# Minibinder replacements against an Adineta MD-2-related lipid-recognition protein

The site on this target, an MD-2-related lipid-recognition domain-containing protein from Adineta, offered little charge to pair with. Its strands and loops were rich in proline, glycine and hydrophobic side chains, so a binder had to fit a largely nonpolar surface while accommodating backbone and serine polar groups. All structures, and the effect of every sequence change, were inferred by prediction rather than measured.

Target sequence: MFAWFIVSLLFCSANFVWSATPYKDCGSTLATVQAFEVTDCAAAPCKFIKGHTYAMNLTFQAKEASKSATVSLHGIIGGIPVPFPIPDSNACNLGVKCPVAQSDVNVGSFAVPVLQSYPSLSLYVKIEVVADDQKQNYVCLQFPATIIAG

Starting binder, 92 residues: MDYERIGEILMKLIQKSGNPDIADFFAEIIAGIADENGEIDLEDNPEFLSLSDKTFARGEKAVENLLDDEEEKELALAMIRRMKKKLEKLRQ

Folding the sequences together gives this model.
Amino acid sequence: MFAWFIVSLLFCSANFVWSATPYKDCGSTLATVQAFEVTDCAAAPCKFIKGHTYAMNLTFQAKEASKSATVSLHGIIGGIPVPFPIPDSNACNLGVKCPVAQSDVNVGSFAVPVLQSYPSLSLYVKIEVVADDQKQNYVCLQFPATIIAG
Amino acid sequence: MDYERIGEILMKLIQKSGNPDIADFFAEIIAGIADENGEIDLEDNPEFLSLSDKTFARGEKAVENLLDDEEEKELALAMIRRMKKKLEKLRQ
Repeated sequence: MFAWFIVSLLFCSANFVWSATPYKDCGSTLATVQAFEVTDCAAAPCKFIKGHTYAMNLTFQAKEASKSATVSLHGIIGGIPVPFPIPDSNACNLGVKCPVAQSDVNVGSFAVPVLQSYPSLSLYVKIEVVADDQKQNYVCLQFPATIIAG
Repeated sequence: MDYERIGEILMKLIQKSGNPDIADFFAEIIAGIADENGEIDLEDNPEFLSLSDKTFARGEKAVENLLDDEEEKELALAMIRRMKKKLEKLRQ
């Protein structure tokens, strides 16, 4: 009778989750980044196929409040920051609870369409989430990627 | 030179072009700027080395047709012409 309880407890112990996509922090001064994931990317460099759309998921705990936050995305190509537009940069529409309160943990999710017209090259992707009230970053992270033909 | 501003203009051209050959040209212009910053070596970039005078002319026309702002046109054309001179020196 008691053996069945032990088996059930053992299944729960293997579910510790770390960040699925490797990255470097570039100045997350107003938050602690707890997790980061890019669809189909568990190892650097991330391979982005033209014509596909990739989801980026980001978990952060705010150190400071802000009424709103803005996501920006740049490709760093040989040190040149090239902006990559996203359909909606308002973090309040992307899963972040606004207004953001101090100590809040938020999961932001946004789609990055990789257009057929994009160049085939290697770059670093830089993601920033700006605390709009402070004009400083909740999140700054970078990871290497390669844009390839589909 | 304001590379952040140039990067913005070149991405706008890539997105507006609708032609993968023109988009690839502007990507190679970005690579030329990166070489000037010492981040890459253009002698190892066969795509840049293969750009033709025809491709540069098409790129210049694309700038005139796709951008409305005169300052943006001047910056983009100056960079394209600078990269053309750079390529000519590499071929000597």

At the start, binder helix 1 lay along target I80 to P85 and reached Y118 and P119. Helix 2 and the following loop met target I77 to V82, S117 and P119. Below, residues numbered under 50 belong to the binder and the rest to the target.

## Round 1: Q15→L + E39→D

Relative to the starting design, Q15→L + E39→D was predicted to make a much better binder, and the variant became the current lead. On helix 1, L15 kept glutamine's contact with target P85 and added Y118, both rings suited to a nonpolar partner. The shorter loop residue D39 retained G78 but lost G79. Elsewhere, D24 gained a hydrogen bond to the S120 backbone. The benefit could not be assigned to either replacement.

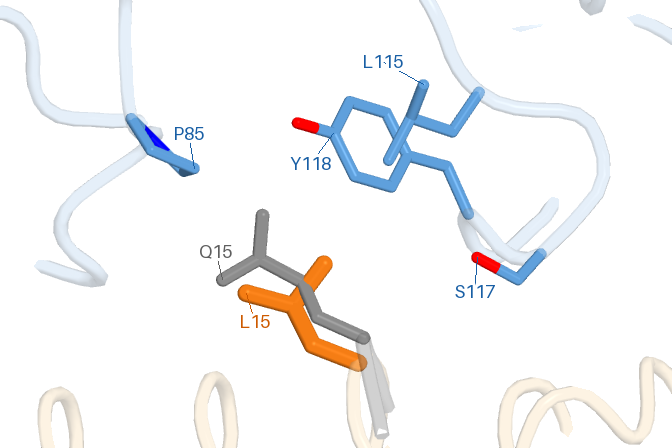
Q15→L beside target P85, L115, S117 and Y118, with the old side chain gray, the new one orange and target residues blue. Each close-up shows one of several predicted models, with close polar atoms joined by dashes; the discussion ignores those that don't recur across predictions.

## Round 2: M11→Y + I30→L

The model suggested that M11→Y + I30→L left affinity far lower than before, and the lead stood. M11 on helix 1 had covered target V82 to P85, while I30 on helix 2 had rested against I77 and I80. No reliable pose emerged. A rigid ring or altered branching may have spoiled this hydrophobic fit.

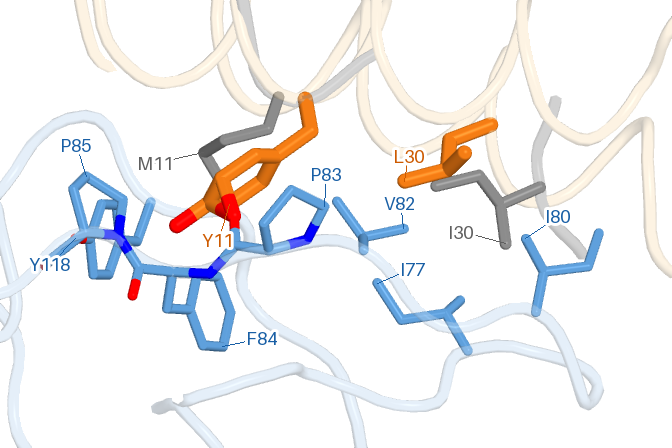
M11→Y + I30→L with target I77, I80, V82 to P85 and Y118.

## Round 3: I30→Y + I33→M

The predicted effect of I30→Y + I33→M on affinity was strongly detrimental, and neither was kept. Both helix 2 isoleucines had contacted target I80, and I30 also I77. The variant could not be placed with confidence, so a need for compact, branched side chains here remained only an inference.

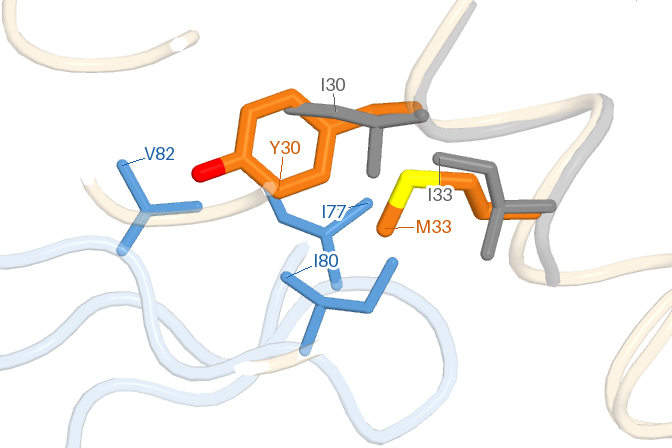
I30→Y + I33→M near target I77, I80 and V82, with the variant laid onto the earlier design's pose.

## Round 4: Y3→W + E8→Y

With Y3→W + E8→Y installed, the design was expected to be a far inferior binder and was dropped. Early in helix 1, Y3 had packed against target I80 and E8 against P83. Larger aromatics offered more nonpolar surface, but the resulting pose was too uncertain to show where they went.

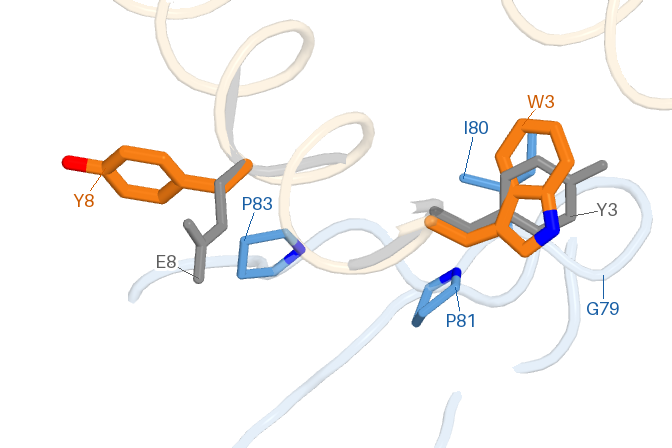
Y3→W + E8→Y with target G79, I80, P81 and P83.

## Round 5: L15→Q + G18→D + D24→S + A27→G

L15→Q + G18→D + D24→S + A27→G was expected to improve binding greatly, and all four entered the current lead. The restored Q15 kept target P85 and hydrogen-bonded to Y118. In the loop, D18 made no lasting contact, where glycine had grazed S117. On helix 2, S24 gave up the S120 backbone bond and only brushed Q116 and S117, while G27 barely met S117 and P119, the proline that alanine had packed against.

The binder also shifted. E4 gained P81, M11 gained Y118 and N37 bonded to the G78 backbone, while the M11–P83, I14–P119 and I30–I77 contacts disappeared. Smaller helix 2 side chains may have allowed this reseating, though no replacement was tested alone.

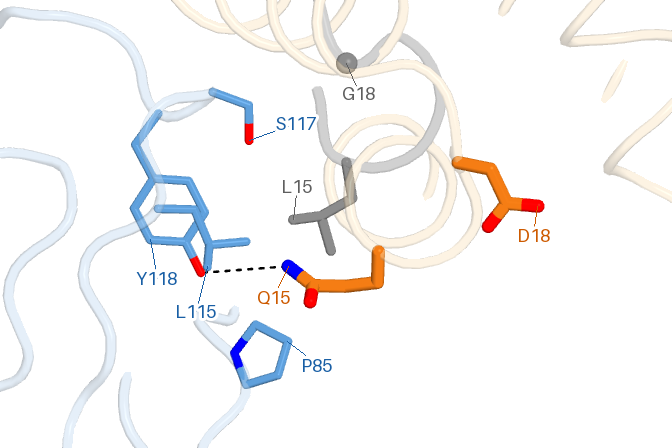
L15→Q + G18→D with target P85, L115, S117 and Y118.

## Round 6: Y3→E + E4→L

For Y3→E + E4→L, binding was expected to decrease sharply relative to the current lead, which was retained. E3 still touched target I80, but set a charged side chain where a ring had been, plausibly a poorer match for isoleucine. L4 kept P81 and lost I80. New packing by M11 and I30 did not compensate.

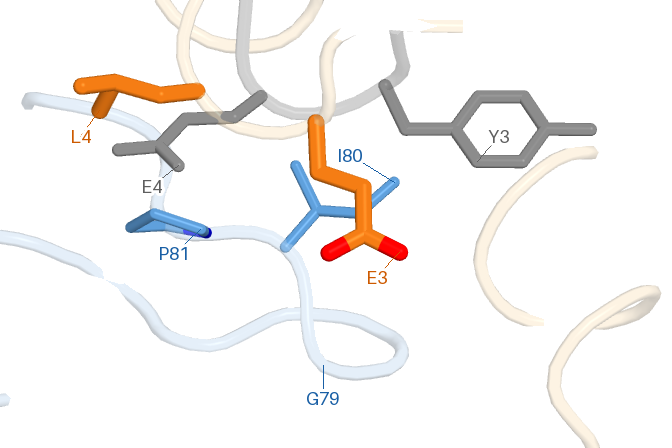
Y3→E + E4→L with target G79, I80 and P81.

## Round 7: Y3→W + M11→L + I33→T + N37→I

Relative to the current lead, Y3→W + M11→L + I33→T + N37→I made a much poorer predicted binder and was set aside. W3 stayed on target I80, but the shorter L11 held only V82 and F84, losing P85 and Y118. T33 fell away from I80. At the end of helix 2, I37 packed against G78 and I80 but lacked asparagine's amide for the G78 backbone bond. Any of these losses could have mattered.

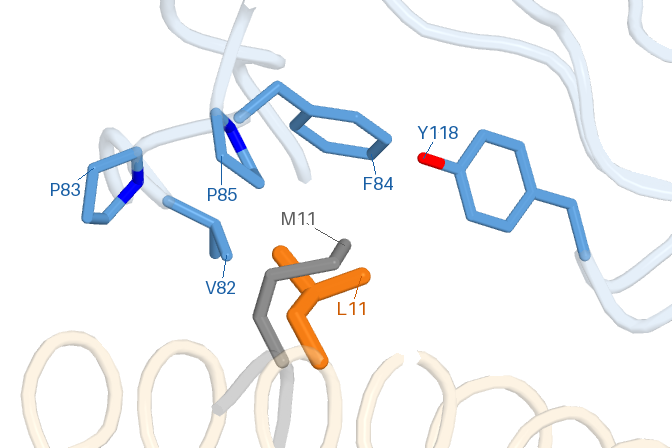
M11→L with target V82 to P85 and Y118.

## Round 8: A23→F + E47→K

The model suggested that A23→F + E47→K lowered affinity greatly, so the lead was unchanged. On helix 2, F23 turned a glancing contact with target S117 into packing on S117 and P119. On helix 3, K47 lost glutamate's faint contact with S120. The pose moved, separating Q15 from P85 and N37 from G78, so the ring may have gained its contacts at the expense of others.

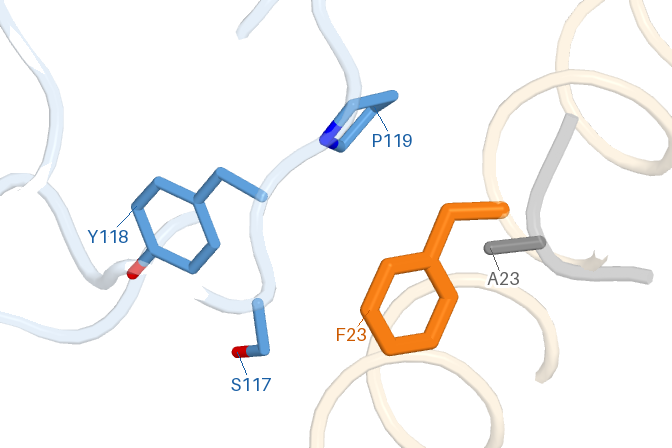
A23→F near target S117, Y118 and P119, with the old binder laid onto the new pose.

## Round 9: G27→L + E47→A

The computed effect of G27→L + E47→A on affinity was severely detrimental, and the pair was discarded. G27 had lightly touched target S117 and P119, and E47 had skimmed S120. No dependable pose was found. Leucine may have been too large for a spot that had accommodated alanine and glycine.

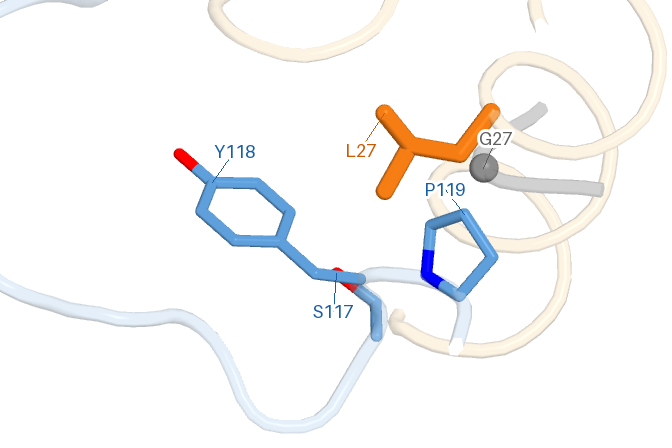
G27→L with target S117, Y118 and P119.

## Round 10: Y3→R + I33→T

With Y3→R + I33→T installed, the binder was predicted to be far inferior, and the lead held. Both positions still contacted target I80, while I30 gained V82 and A34 gained I77. The contacts alone did not explain the drop, though charged arginine and small, polar threonine probably covered I80 less well.

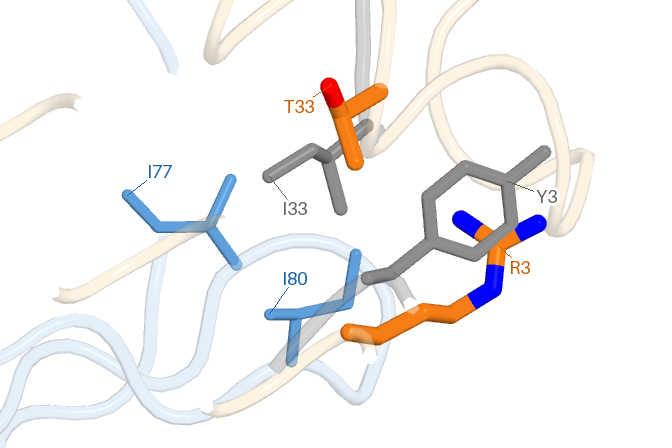
Y3→R + I33→T with target I77 and I80.

## Round 11: A34→H + E47→D

A34→H + E47→D was expected to weaken binding, and was not carried forward. A34 on helix 2 had only skirted target I77 and G78. Histidine packed against both and L121, and hydrogen-bonded to the backbones of G78 and S122. D47 grazed S120 as glutamate had. These richer contacts left the decline unexplained.

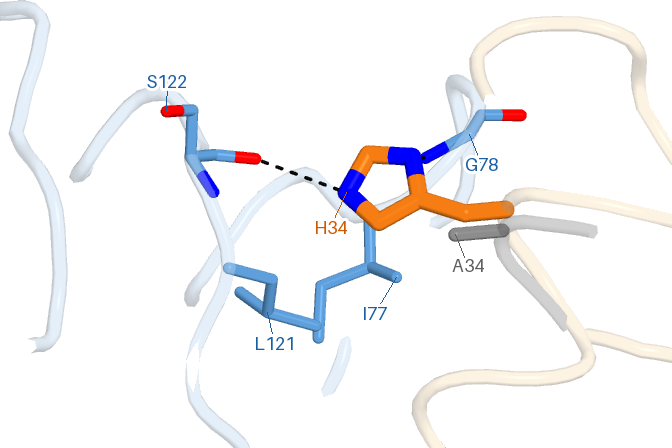
A34→H with target I77, G78, L121 and S122.

## Round 12: M11→S + E28→R

For M11→S + E28→R, binding was expected to fall far below that of the current lead, which stayed. S11 contacted target P83 and bonded to its backbone, but gave up V82, F84, P85 and Y118. I14 also lost Y118, and R28 on helix 2 lost glutamate's slight contact with P119. A small hydroxyl apparently could not stand in for methionine's nonpolar reach.

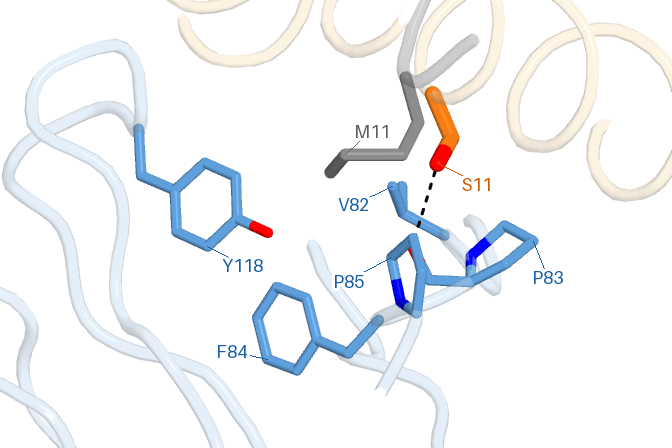
M11→S with target V82 to P85 and Y118.

## Round 13: S17→A + D39→E

Relative to the current lead, S17→A + D39→E made a better predicted binder, and both were carried forward. Loop position 17 had no stable target contact before or after. E39 packed on target G78 and bonded to its backbone, just as D39 had. The gains lay elsewhere, with I33 reaching I77 and E47 hydrogen-bonding to S120, which suggested an indirect adjustment of fit.

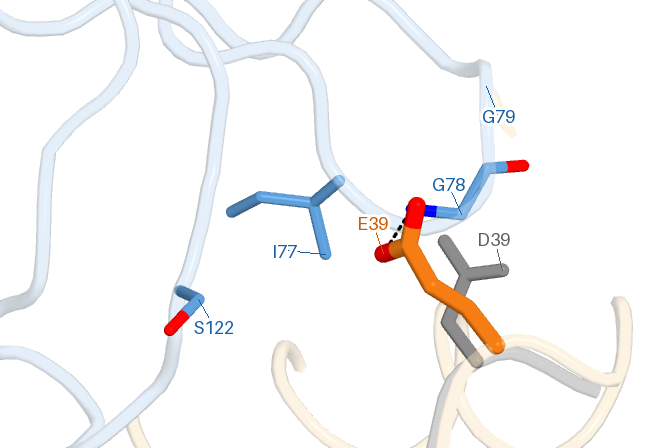
D39→E with target I77, G78, G79 and S122.

## Round 14: I14→Y + Q15→W + A23→Q + E28→L

The model suggested that I14→Y + Q15→W + A23→Q + E28→L left affinity much lower, and none was adopted. I14 had packed on target Y118 and Q15 on P85, while A23 and E28 had brushed S117 and P119, respectively. Crowding by the adjacent aromatics was plausible, but there was no trustworthy pose to confirm it.

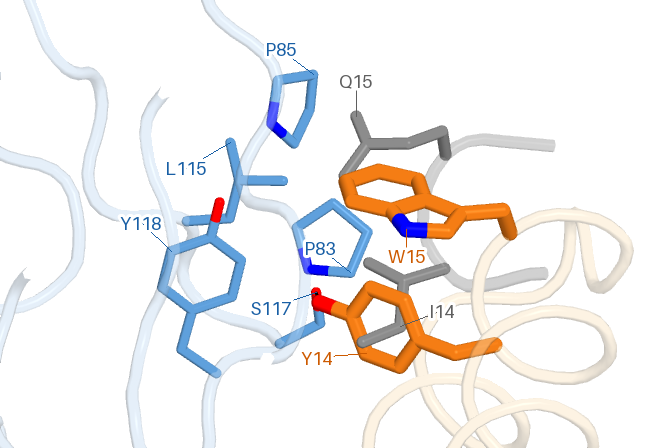
I14→Y + Q15→W with target P83, P85, L115, S117 and Y118.

## Round 15: Q15→N + A34→K

The predicted effect of Q15→N + A34→K on affinity was highly detrimental, leaving the lead in place. The shorter N15 barely reached target P85 and L115. K34 packed on I77 and L121 and bonded to the S122 backbone. Meanwhile, I33 lost I77, and the E39–G78 and E47–S120 hydrogen bonds broke, possibly because lysine disturbed that edge of the interface.

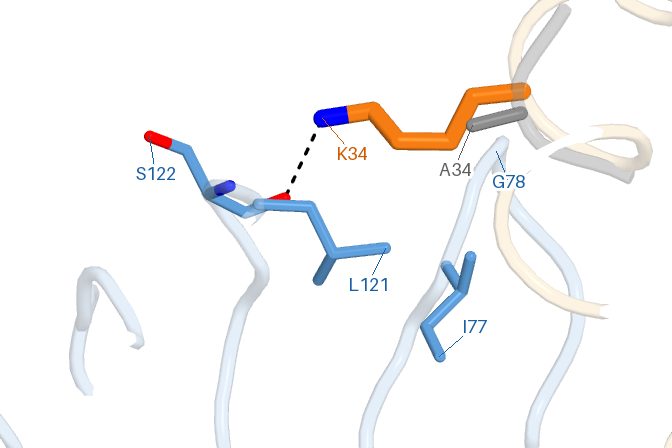
A34→K with target I77, G78, L121 and S122.

## Round 16: E8→A + A31→Y

With E8→A + A31→Y installed, the design was modelled as a far inferior binder and was not kept. A8 still contacted target P83. On helix 2, A31 had grazed P119 and L121, whereas tyrosine packed on I77 and L121 and bonded to the S122 backbone. The I33–I77 contact, the E39–G78 bond and E47's salt bridge with target K50 were lost. Added bulk here again seemed to displace existing interactions.

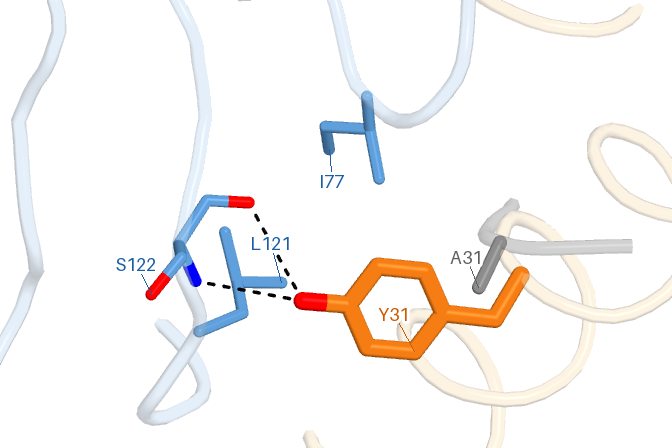
A31→Y near target I77, L121 and S122, with the old binder laid onto the new pose.

## Round 17: Y3→E + Q15→V + A34→F + E39→D

Y3→E + Q15→V + A34→F + E39→D was expected to weaken binding greatly, and the lead remained. E3 stayed against target I80, but V15 scarcely touched P85. F34 packed on I77 and I80, while I33 lost I77. D39 no longer held G78. Since aspartate had bonded there in an earlier lead, its shorter length alone was an unlikely explanation.

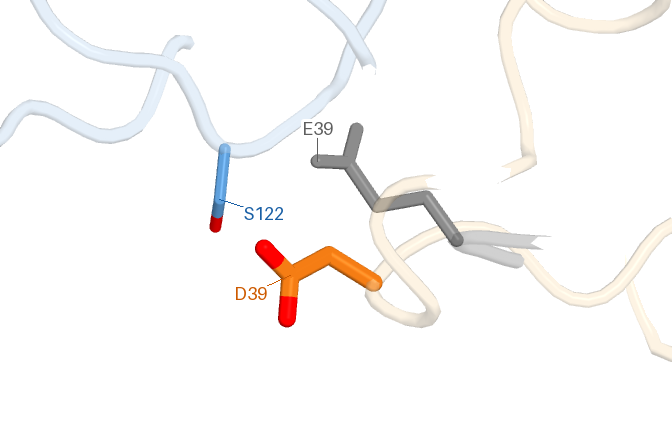
E39→D with target S122, the old binder laid onto the new pose.

## Final design and the target's preferences

The best design came from round 13 and differed from the start by S17→A + G18→D + D24→S + A27→G. It had a confidently modelled interface and was predicted to bind far better than the starting binder.

Final sequence: MDYERIGEILMKLIQKADNPDIASFFGEIIAGIADENGEIDLEDNPEFLSLSDKTFARGEKAVENLLDDEEEKELALAMIRRMKKKLEKLRQ

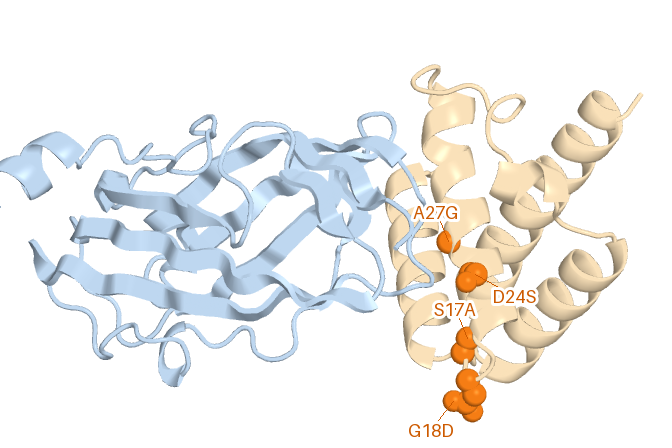
The whole final complex, with the target pale blue, the binder pale orange and side chains that differ from the start as orange spheres.

Replacements always came in groups, so preferences at single positions were inferences. The predictions favored a hydrophobic center: long, flexible M11 across target V82, F84, P85 and Y118, I14 on Y118, and Y3 and I33 around I80, with I33 also on I77. E4 and E8 lay against P81 and P83. Position 15 appeared to need enough length to reach P85, which glutamine and leucine both supplied.

At the edge, the predictions favored polar partners: N37 and an acidic residue 39 for the G78 backbone, and E47 for K50 and S120. They also favored keeping I30, with small residues at 23, 24, 27, 31 and 34. They disfavored charge at position 3, shorter or aromatic replacements for M11, threonine at 33, and added bulk along helix 2, even when it made new hydrogen bonds to the target.